Editing a minibinder against RimI

The target is the N-alpha-acetyltransferase RimI from Hyphomicrobiales.

Target sequence: MTGLLTRLGRRAFGSREVALRPARPADAEALARLHGQSFRIGWDAAEFERLLANRLSRALVGTDGPCGAPVGFILLSGVSPEIEILSVAVEPGRRGEGIARRLVEAAFGTLAAEGFQIVFLEVEEGNAPALRLYARTGFREIGRRAGYYRGAAGEPVAALTMRRDIA

Starting binder: EDEEEEEADEFFERRVERMLRMFKRKLESISSEEEYLELLEDFLEFEENALEMLENSKRKKEIKPRLEKMYEEILKKYLEFLEEER

Folding the sequences together gives this model.
Amino acid sequence: MTGLLTRLGRRAFGSREVALRPARPADAEALARLHGQSFRIGWDAAEFERLLANRLSRALVGTDGPCGAPVGFILLSGVSPEIEILSVAVEPGRRGEGIARRLVEAAFGTLAAEGFQIVFLEVEEGNAPALRLYARTGFREIGRRAGYYRGAAGEPVAALTMRRDIA
Amino acid sequence: EDEEEEEADEFFERRVERMLRMFKRKLESISSEEEYLELLEDFLEFEENALEMLENSKRKKEIKPRLEKMYEEILKKYLEFLEEER
Repeated sequence: MTGLLTRLGRRAFGSREVALRPARPADAEALARLHGQSFRIGWDAAEFERLLANRLSRALVGTDGPCGAPVGFILLSGVSPEIEILSVAVEPGRRGEGIARRLVEAAFGTLAAEGFQIVFLEVEEGNAPALRLYARTGFREIGRRAGYYRGAAGEPVAALTMRRDIA
Repeated sequence: EDEEEEEADEFFERRVERMLRMFKRKLESISSEEEYLELLEDFLEFEENALEMLENSKRKKEIKPRLEKMYEEILKKYLEFLEEER
């Protein structure tokens, strides 16, 4: 009985369904939380508020149901026809569900409709989850610089520049 | 810590550098008054946000002159465009 009701409750409230929408300035605190959970140095809410208000920025959030809290986001910034992914993050408990991939692919559709043609990003060589995500969403490495990042033991780790043509 | 703060500042500086390159490439490809004015408006907003994000950063001193140079380049090309349209 209890287990059935729990499963029915999850289905009834759509706790597994992630809805995608444009980010709003009011999302700044949620995005700062998600960013801090994924990166050693997090951006605070004031920084996200400024980024989200900027005309050159584009952002999508994934929410836990249509009215739910943000569980993931993608933030980009650029000058048409070029744009850069600045950050992609998903709540730790929701990773592995394809949310990041959905955010990236949804961004491609929106950006292409706005006349963007090229998406760039920078990622450290040791970030295997991000490298898999970007490879699976069609990015290719176009440059590499040694020593931009430091690994856990202080060793130099390369910064990779990747590119995806979307138009 | 100071090391983590310095890493964040370096990331923002690289982002600013990439954005400046995007602005420069756009400036080289546009050909209408509307495009020049839009680019100038976009740059001024970018500059304001960049300086606010780096407000307490030691790197602000290095970045501010580069932002000012890009502004001057956009304005110069716009004024040259207007002269050529006469």

All structures and binding outcomes here are computed predictions, not measurements.

The first round changes the binder's methionine 19 to glutamine and asparagine 49 to histidine. The predicted verdict is a greatly impaired binder. Met19, on the first helix, lies against the target's Ser77 and Gly78, while Asn49, on the second, only grazes the target's Arg50 and Asn54. The variant has no reliable placement. A polar amide may fit poorly where flexible, greasy methionine sat, but the edits cannot be judged separately.

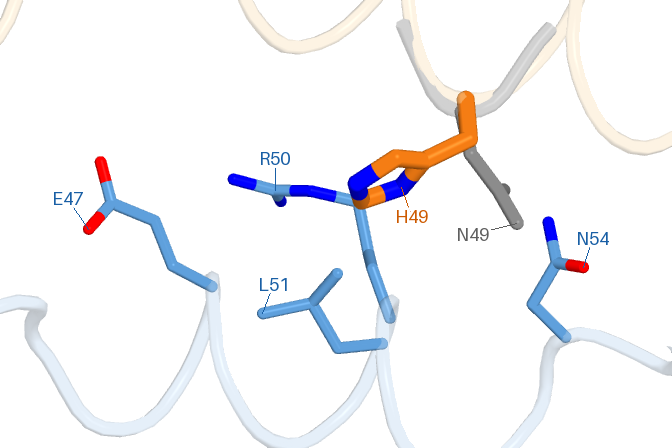
Asparagine 49 to histidine, overlaid on the earlier pose near Glu47, Arg50, Leu51 and Asn54, with the old side chain gray, the new one orange and target residues blue. These views use one predicted model apiece and draw its polar contacts as dashes; the discussion ignores those that don't recur across predictions.

Next, arginine 14 to valine and glutamate 45 to histidine together lower predicted binding. On the first helix, Val14 rests against the target's Glu122, Arg145 and Tyr148 but cannot make arginine's salt bridge to Glu122. On the second, His45 loses glutamate's hydrogen bond to the backbone of target Arg55 and only brushes target Asn54. The binder shifts, and its Glu17 and Arg18 gain contacts, so new contacts alone do not mean a better design.

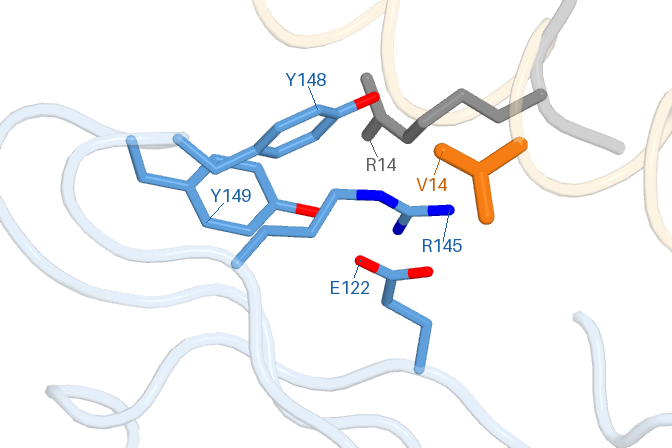
Arginine 14 to valine, with target Glu122, Arg145, Tyr148 and Tyr149.

With phenylalanine 11 to valine and glutamate 45 to valine installed, the binder is expected to be far inferior. No dependable pose emerges. Phe11, on the first helix, had only light contact with the target's Trp43, Glu122 and Tyr149, and valine is shorter still. Valine also cannot make Glu45's side-chain hydrogen bond, and its branching near the backbone suits helices poorly. Either edit could be responsible.

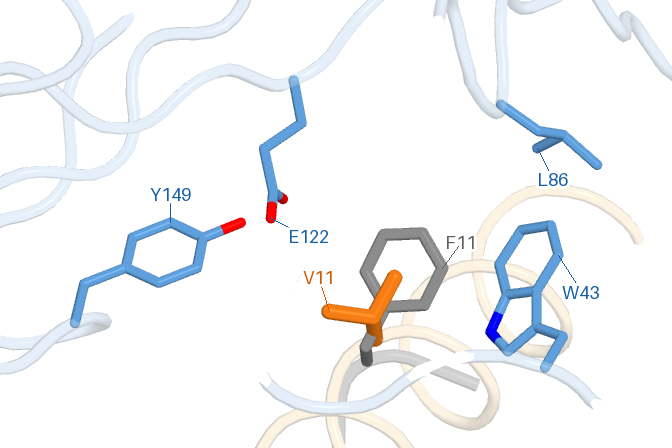
Phenylalanine 11 to valine, overlaid on the earlier pose near target Trp43, Leu86, Glu122 and Tyr149.

For aspartate 42 to tryptophan with methionine 53 to aspartate, both on the second helix, the computed verdict is severe impairment. Asp42 forms a salt bridge with target Arg55 and touches target Leu56, while Met53 sits at the edge of the target's Glu47, Arg50 and Leu51. The variant cannot be placed with confidence. Plausibly, one edit swaps a useful charge for bulk while the other brings an acid too near Glu47.

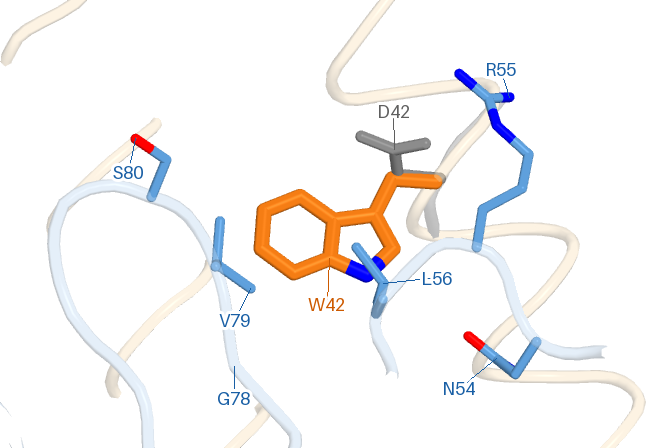
Aspartate 42 to tryptophan, overlaid on the earlier pose near target Asn54, Arg55 and Leu56.

Here aspartate 42 to glutamine and glutamate 52 to lysine sharply lower predicted binding. These second-helix acids pair with the target's Arg55 and Arg50, respectively. Glutamine removes one charge, lysine reverses the other, and the pose becomes uncertain. This suggests that the target's arginine-bearing patch prefers negative partners.

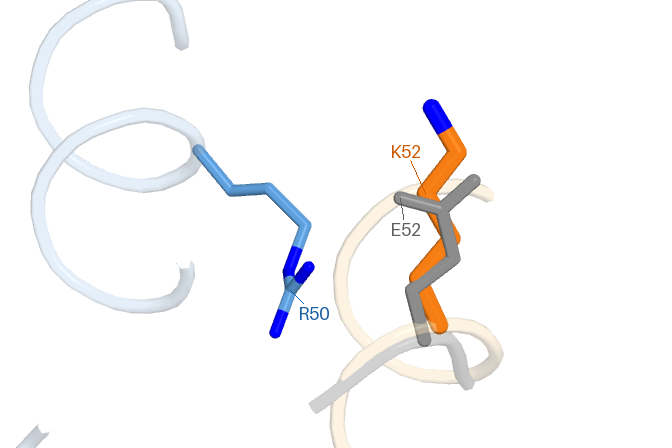
Glutamate 52 to lysine, overlaid on the earlier pose beside target Arg50.

With lysine 26 to arginine as the only edit, the model expects a far inferior binder. Lys26, on the first helix, lies along target Val79 and hydrogen-bonds to the backbone of target Ser80. Arginine keeps the charge, yet no convincing pose is found. Its broad, flat tip may not fit where lysine's compact amine does.

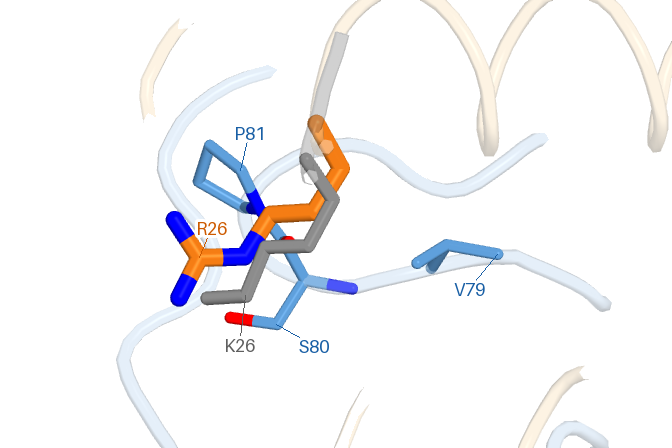
Lysine 26 to arginine, with target Val79, Ser80 and Pro81.

The round pairing glutamate 45 to aspartate with phenylalanine 46 to leucine returns a verdict of greatly impaired predicted binding. The variant's position on the target is unresolved. Aspartate is a carbon shorter than glutamate and may not reach the backbone of target Arg55. Phe46 only skims the target's Asn54 and Leu56, though its ring might also support the binder's own fold.

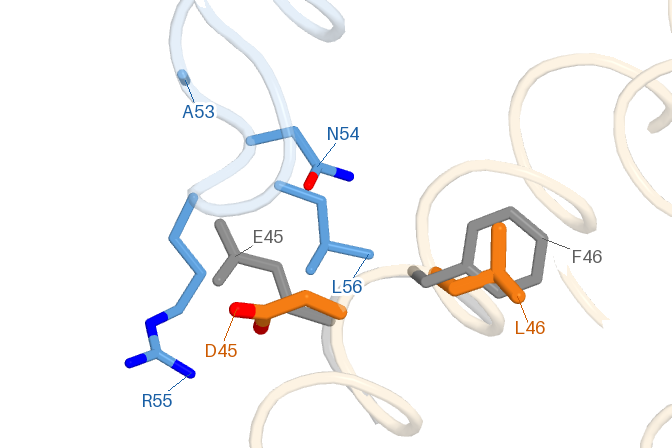
Glutamate 45 to aspartate and phenylalanine 46 to leucine, with target Ala53, Asn54, Arg55 and Leu56.

Glutamate 4 to arginine and arginine 14 to proline keep predicted binding about steady. Near the start of the first helix, Glu4 grazed target Ile41, and Arg4 makes no lasting contact. Pro14 gives up the salt bridge to target Glu122 but sits against target Arg145 and Tyr148. The binder's Glu10 gains a backbone hydrogen bond with Tyr148, while its Arg18 comes close to the like-charged Arg145. Proline usually disturbs helices, so the tolerance is surprising, and the Glu122 bridge appears dispensable.

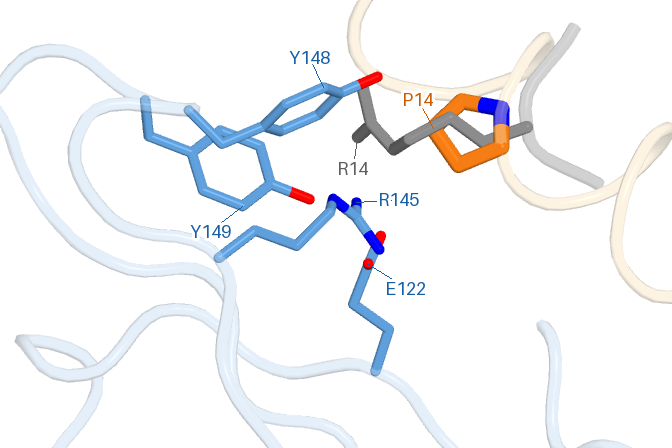
Arginine 14 to proline, with target Glu122, Arg145, Tyr148 and Tyr149.

With glutamate 41 to proline installed, the binder is predicted to be inferior. Glu41, on the second helix, shares target Arg55 with its neighbor Asp42. Proline reduces that salt bridge to a glancing touch and removes a backbone hydrogen-bond donor. The cost could come from lost charge, helix strain or both.

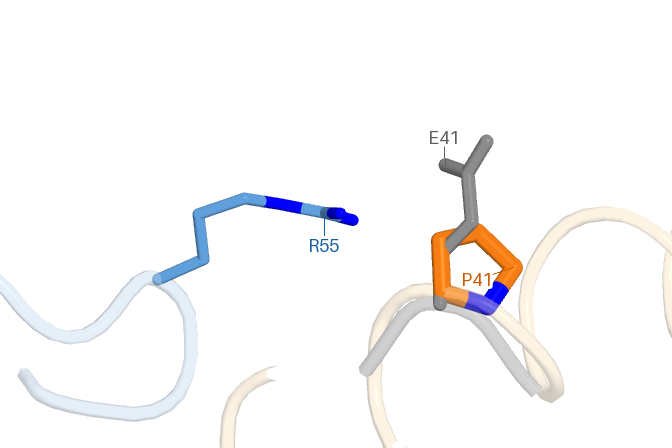
Glutamate 41 to proline, with target Arg55.

For arginine 14 to methionine with arginine 25 to lysine, the modelled verdict is an impaired binder. Met14 trades the salt bridge for close contact with the target's Glu122, Arg145, Tyr148 and Ala159. Lys25, farther along the first helix, preserves the bridge to target Glu82, and the binder's Phe11, Glu17 and Arg18 gain contacts. These changes do not explain the decline, especially since the Pro14 variant tolerated losing the same bridge.

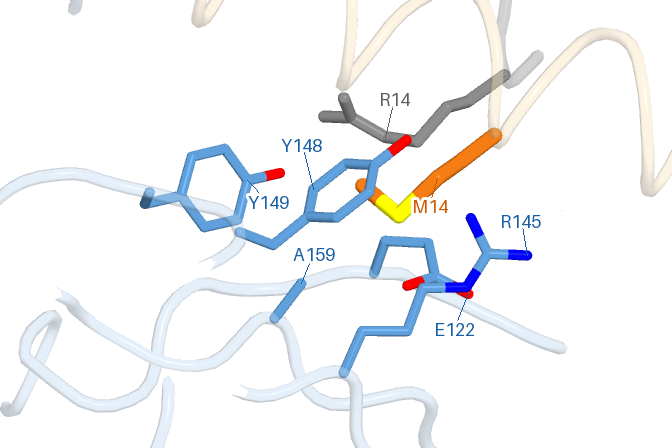
Arginine 14 to methionine, with target Glu122, Arg145, Tyr148, Tyr149 and Ala159.

On its own, glutamate 45 to arginine lowers predicted binding steeply. The contact with target Asn54 and hydrogen bond to the Arg55 backbone give way to an uncertain pose, and a positive charge beside Arg55 is probably unwelcome. Since histidine, valine and aspartate also appeared in poorer variants, position 45 may need both glutamate's charge and its reach.

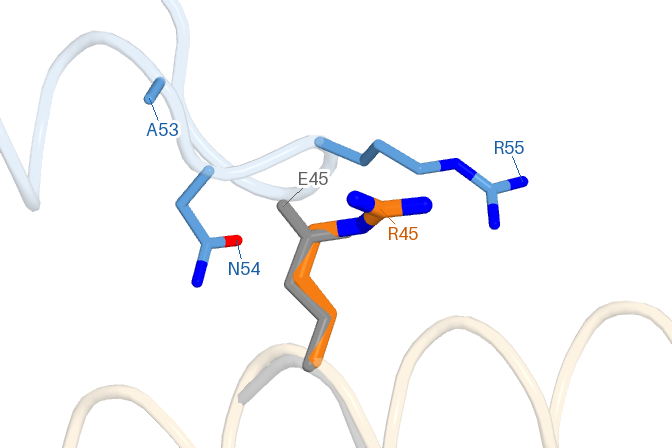
Glutamate 45 to arginine, overlaid on the earlier pose near target Ala53, Asn54 and Arg55.

With arginine 14 to lysine and aspartate 42 to glutamate installed, the prediction is a far inferior binder. Both edits preserve charge, but the arrangement that paired these positions with the target's Glu122 and Arg55 is no longer reliably found. Position 14 has already accepted proline, so suspicion leans toward position 42, where a longer acid may fit badly against the target's Arg55 and Leu56.

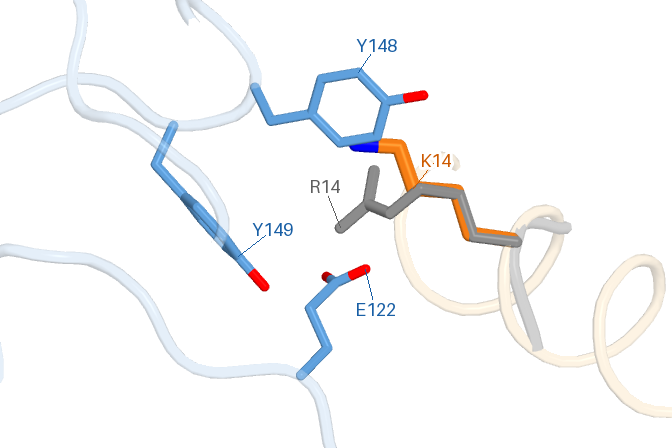
Arginine 14 to lysine, overlaid on the earlier pose near target Glu122, Tyr148 and Tyr149.

The computed verdict on glutamate 7 to alanine is a roughly equivalent binder. Glu7, early in the first helix, forms a salt bridge with Arg40 in a target loop, whereas alanine makes no persistent contact. Charge pairs at the rim of an interface often contribute little because water competes for both partners, which may be the case here.

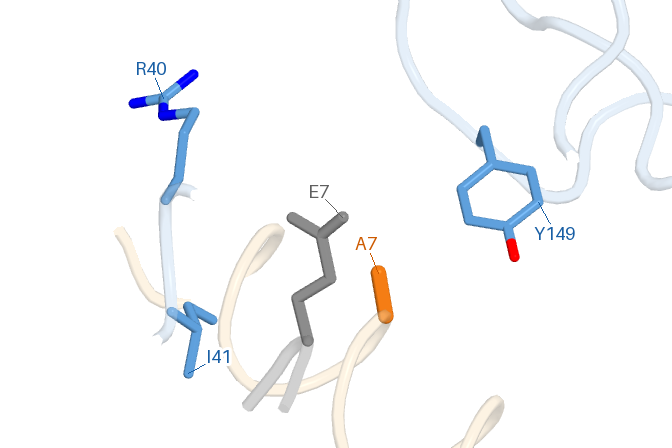
Glutamate 7 to alanine, with target Arg40, Ile41 and Tyr149.

Here phenylalanine 46 to isoleucine and glutamate 52 to leucine greatly lower predicted binding, leaving no trustworthy pose. Leucine cannot reproduce Glu52's salt bridge with target Arg50, and isoleucine removes the ring beside the target's Asn54 and Leu56. Both positions have featured in poor variants before, but neither has been edited alone.

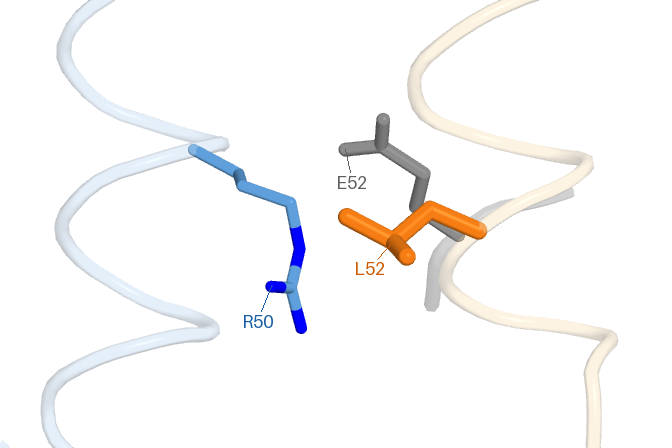
Glutamate 52 to leucine, overlaid on the earlier pose beside target Arg50.

With methionine 19 to histidine and phenylalanine 46 to leucine installed, the binder is expected to be much inferior. Again its placement is unclear. Histidine puts a rigid, polar ring where methionine lay against the target's Ser77 and Gly78. As with glutamine, this hints at a nonpolar preference, although the loss of Phe46 could equally account for the result.

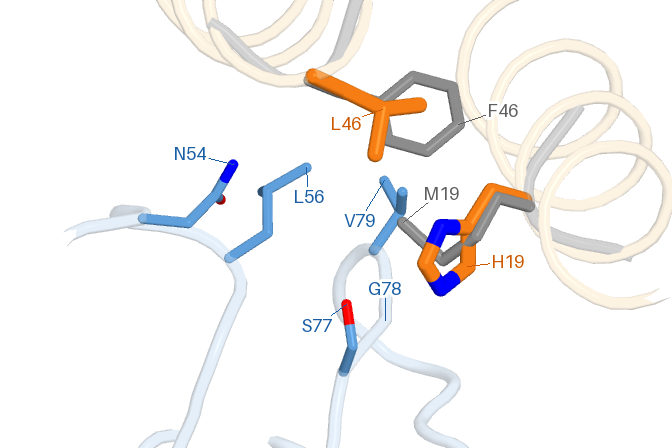
Methionine 19 to histidine and phenylalanine 46 to leucine, overlaid on the earlier pose near target Asn54, Leu56, Ser77, Gly78 and Val79.

For asparagine 49 to glutamine with arginine 59 to methionine, the predicted verdict is near equivalence. The longer Gln49 turns a faint contact into a hydrogen bond with target Asn54, perhaps one that merely replaces a bond to water. Position 59, on the third helix, has no regular target contact in either form. The starting binder remains the best design so far.

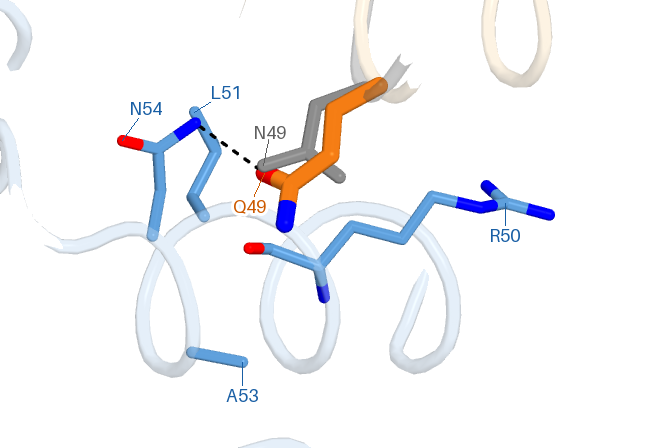
Asparagine 49 to glutamine, with target Arg50, Leu51, Ala53 and Asn54.

Alanine 8 to isoleucine raises predicted binding. Ala8, on the first helix, touches target Ile41, and the larger isoleucine also reaches target Trp43, probably covering surface that alanine left exposed. Elsewhere, the binder's Phe12 meets target Leu51, its Arg15 hydrogen-bonds to target Ser77, and its Lys26 settles against target Ser80, although its Glu45 loses contact with target Asn54. The edit is kept, making this the best design so far.

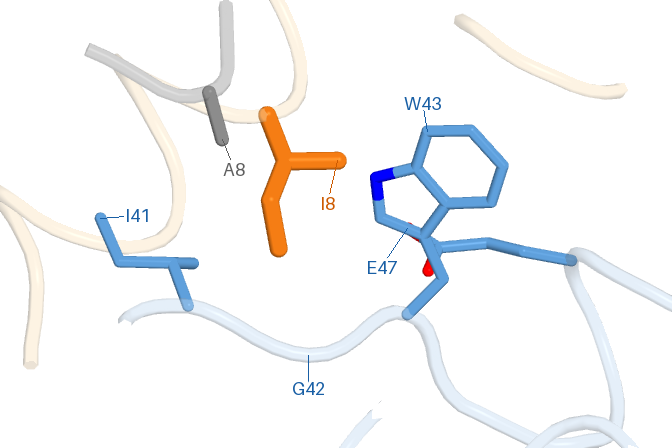
Alanine 8 to isoleucine, with target Ile41, Gly42, Trp43 and Glu47.

With isoleucine 8 to lysine and arginine 14 to lysine installed in that design, the binder is predicted to be superior again. Lys8 leaves target Ile41 but keeps contact with target Trp43 and adds a salt bridge to target Glu47. Lysine plausibly suits this spot because its carbon chain can cover the ring while its amine reaches the acid. Lys14 loses the bridge to target Glu122 but retains arginine's packing and hydrogen bond with target Tyr148. Both edits are kept, and neither can be credited alone.

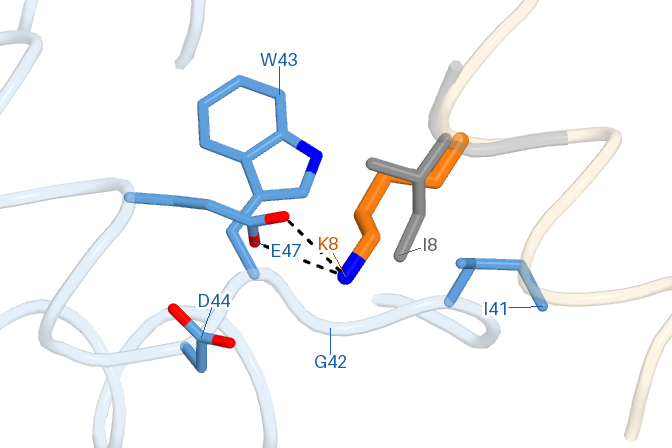
Isoleucine 8 to lysine, with target Ile41, Trp43, Asp44 and Glu47.

This is the best design overall, with a confidently modelled interface and far better predicted binding than the start. It differs from the start by alanine 8 to lysine and arginine 14 to lysine.

Final binder: EDEEEEEKDEFFEKRVERMLRMFKRKLESISSEEEYLELLEDFLEFEENALEMLENSKRKKEIKPRLEKMYEEILKKYLEFLEEER

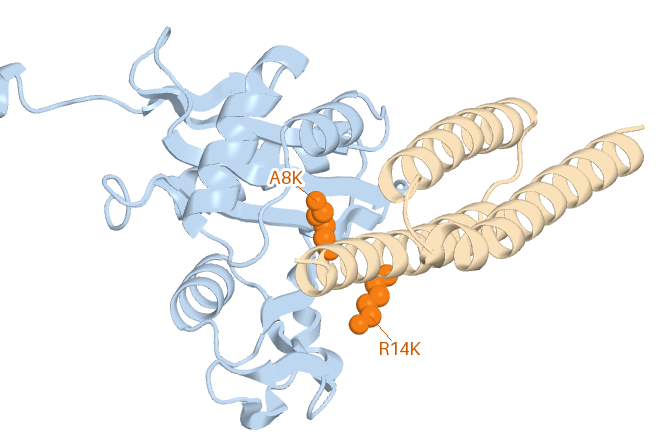
The final complex, with the target pale blue, the binder pale orange and the side chains that differ from the start as orange spheres.

The predictions favor a first helix with nonpolar side chains along the target's strands and charged ones alongside. The binder's Met19, Met22 and Phe23 cover target Leu56 and the stretch from Ser77 to Ile83, while its Phe11 and Phe12 meet target Trp43. Its Arg15 bonds to target Ser77, and its Arg18 and Arg25 pair with target Glu84 and Glu82. Several of these were never edited, so their roles rest on modelled contacts alone. Position 8 favors a side chain long enough to reach target Trp43, best of all lysine in the design that also carries Lys14. Position 26 favors lysine over arginine at the backbone of target Ser80. Position 14 stays against target Tyr148 in every well-placed variant, but its bridge to target Glu122 appears optional, as does the one from binder Glu7 to target Arg40.

On the second helix, the predictions favor Glu41, Asp42 and Glu45 around target Arg55. They argue against proline at 41 and arginine at 45, and, less firmly because the edits came in pairs, against polar replacements for Met19 or any replacement for Asp42, Phe46 or Glu52. Near the target's Arg55 and Ser80, preserving charge appears insufficient unless the side chain's length and shape also fit.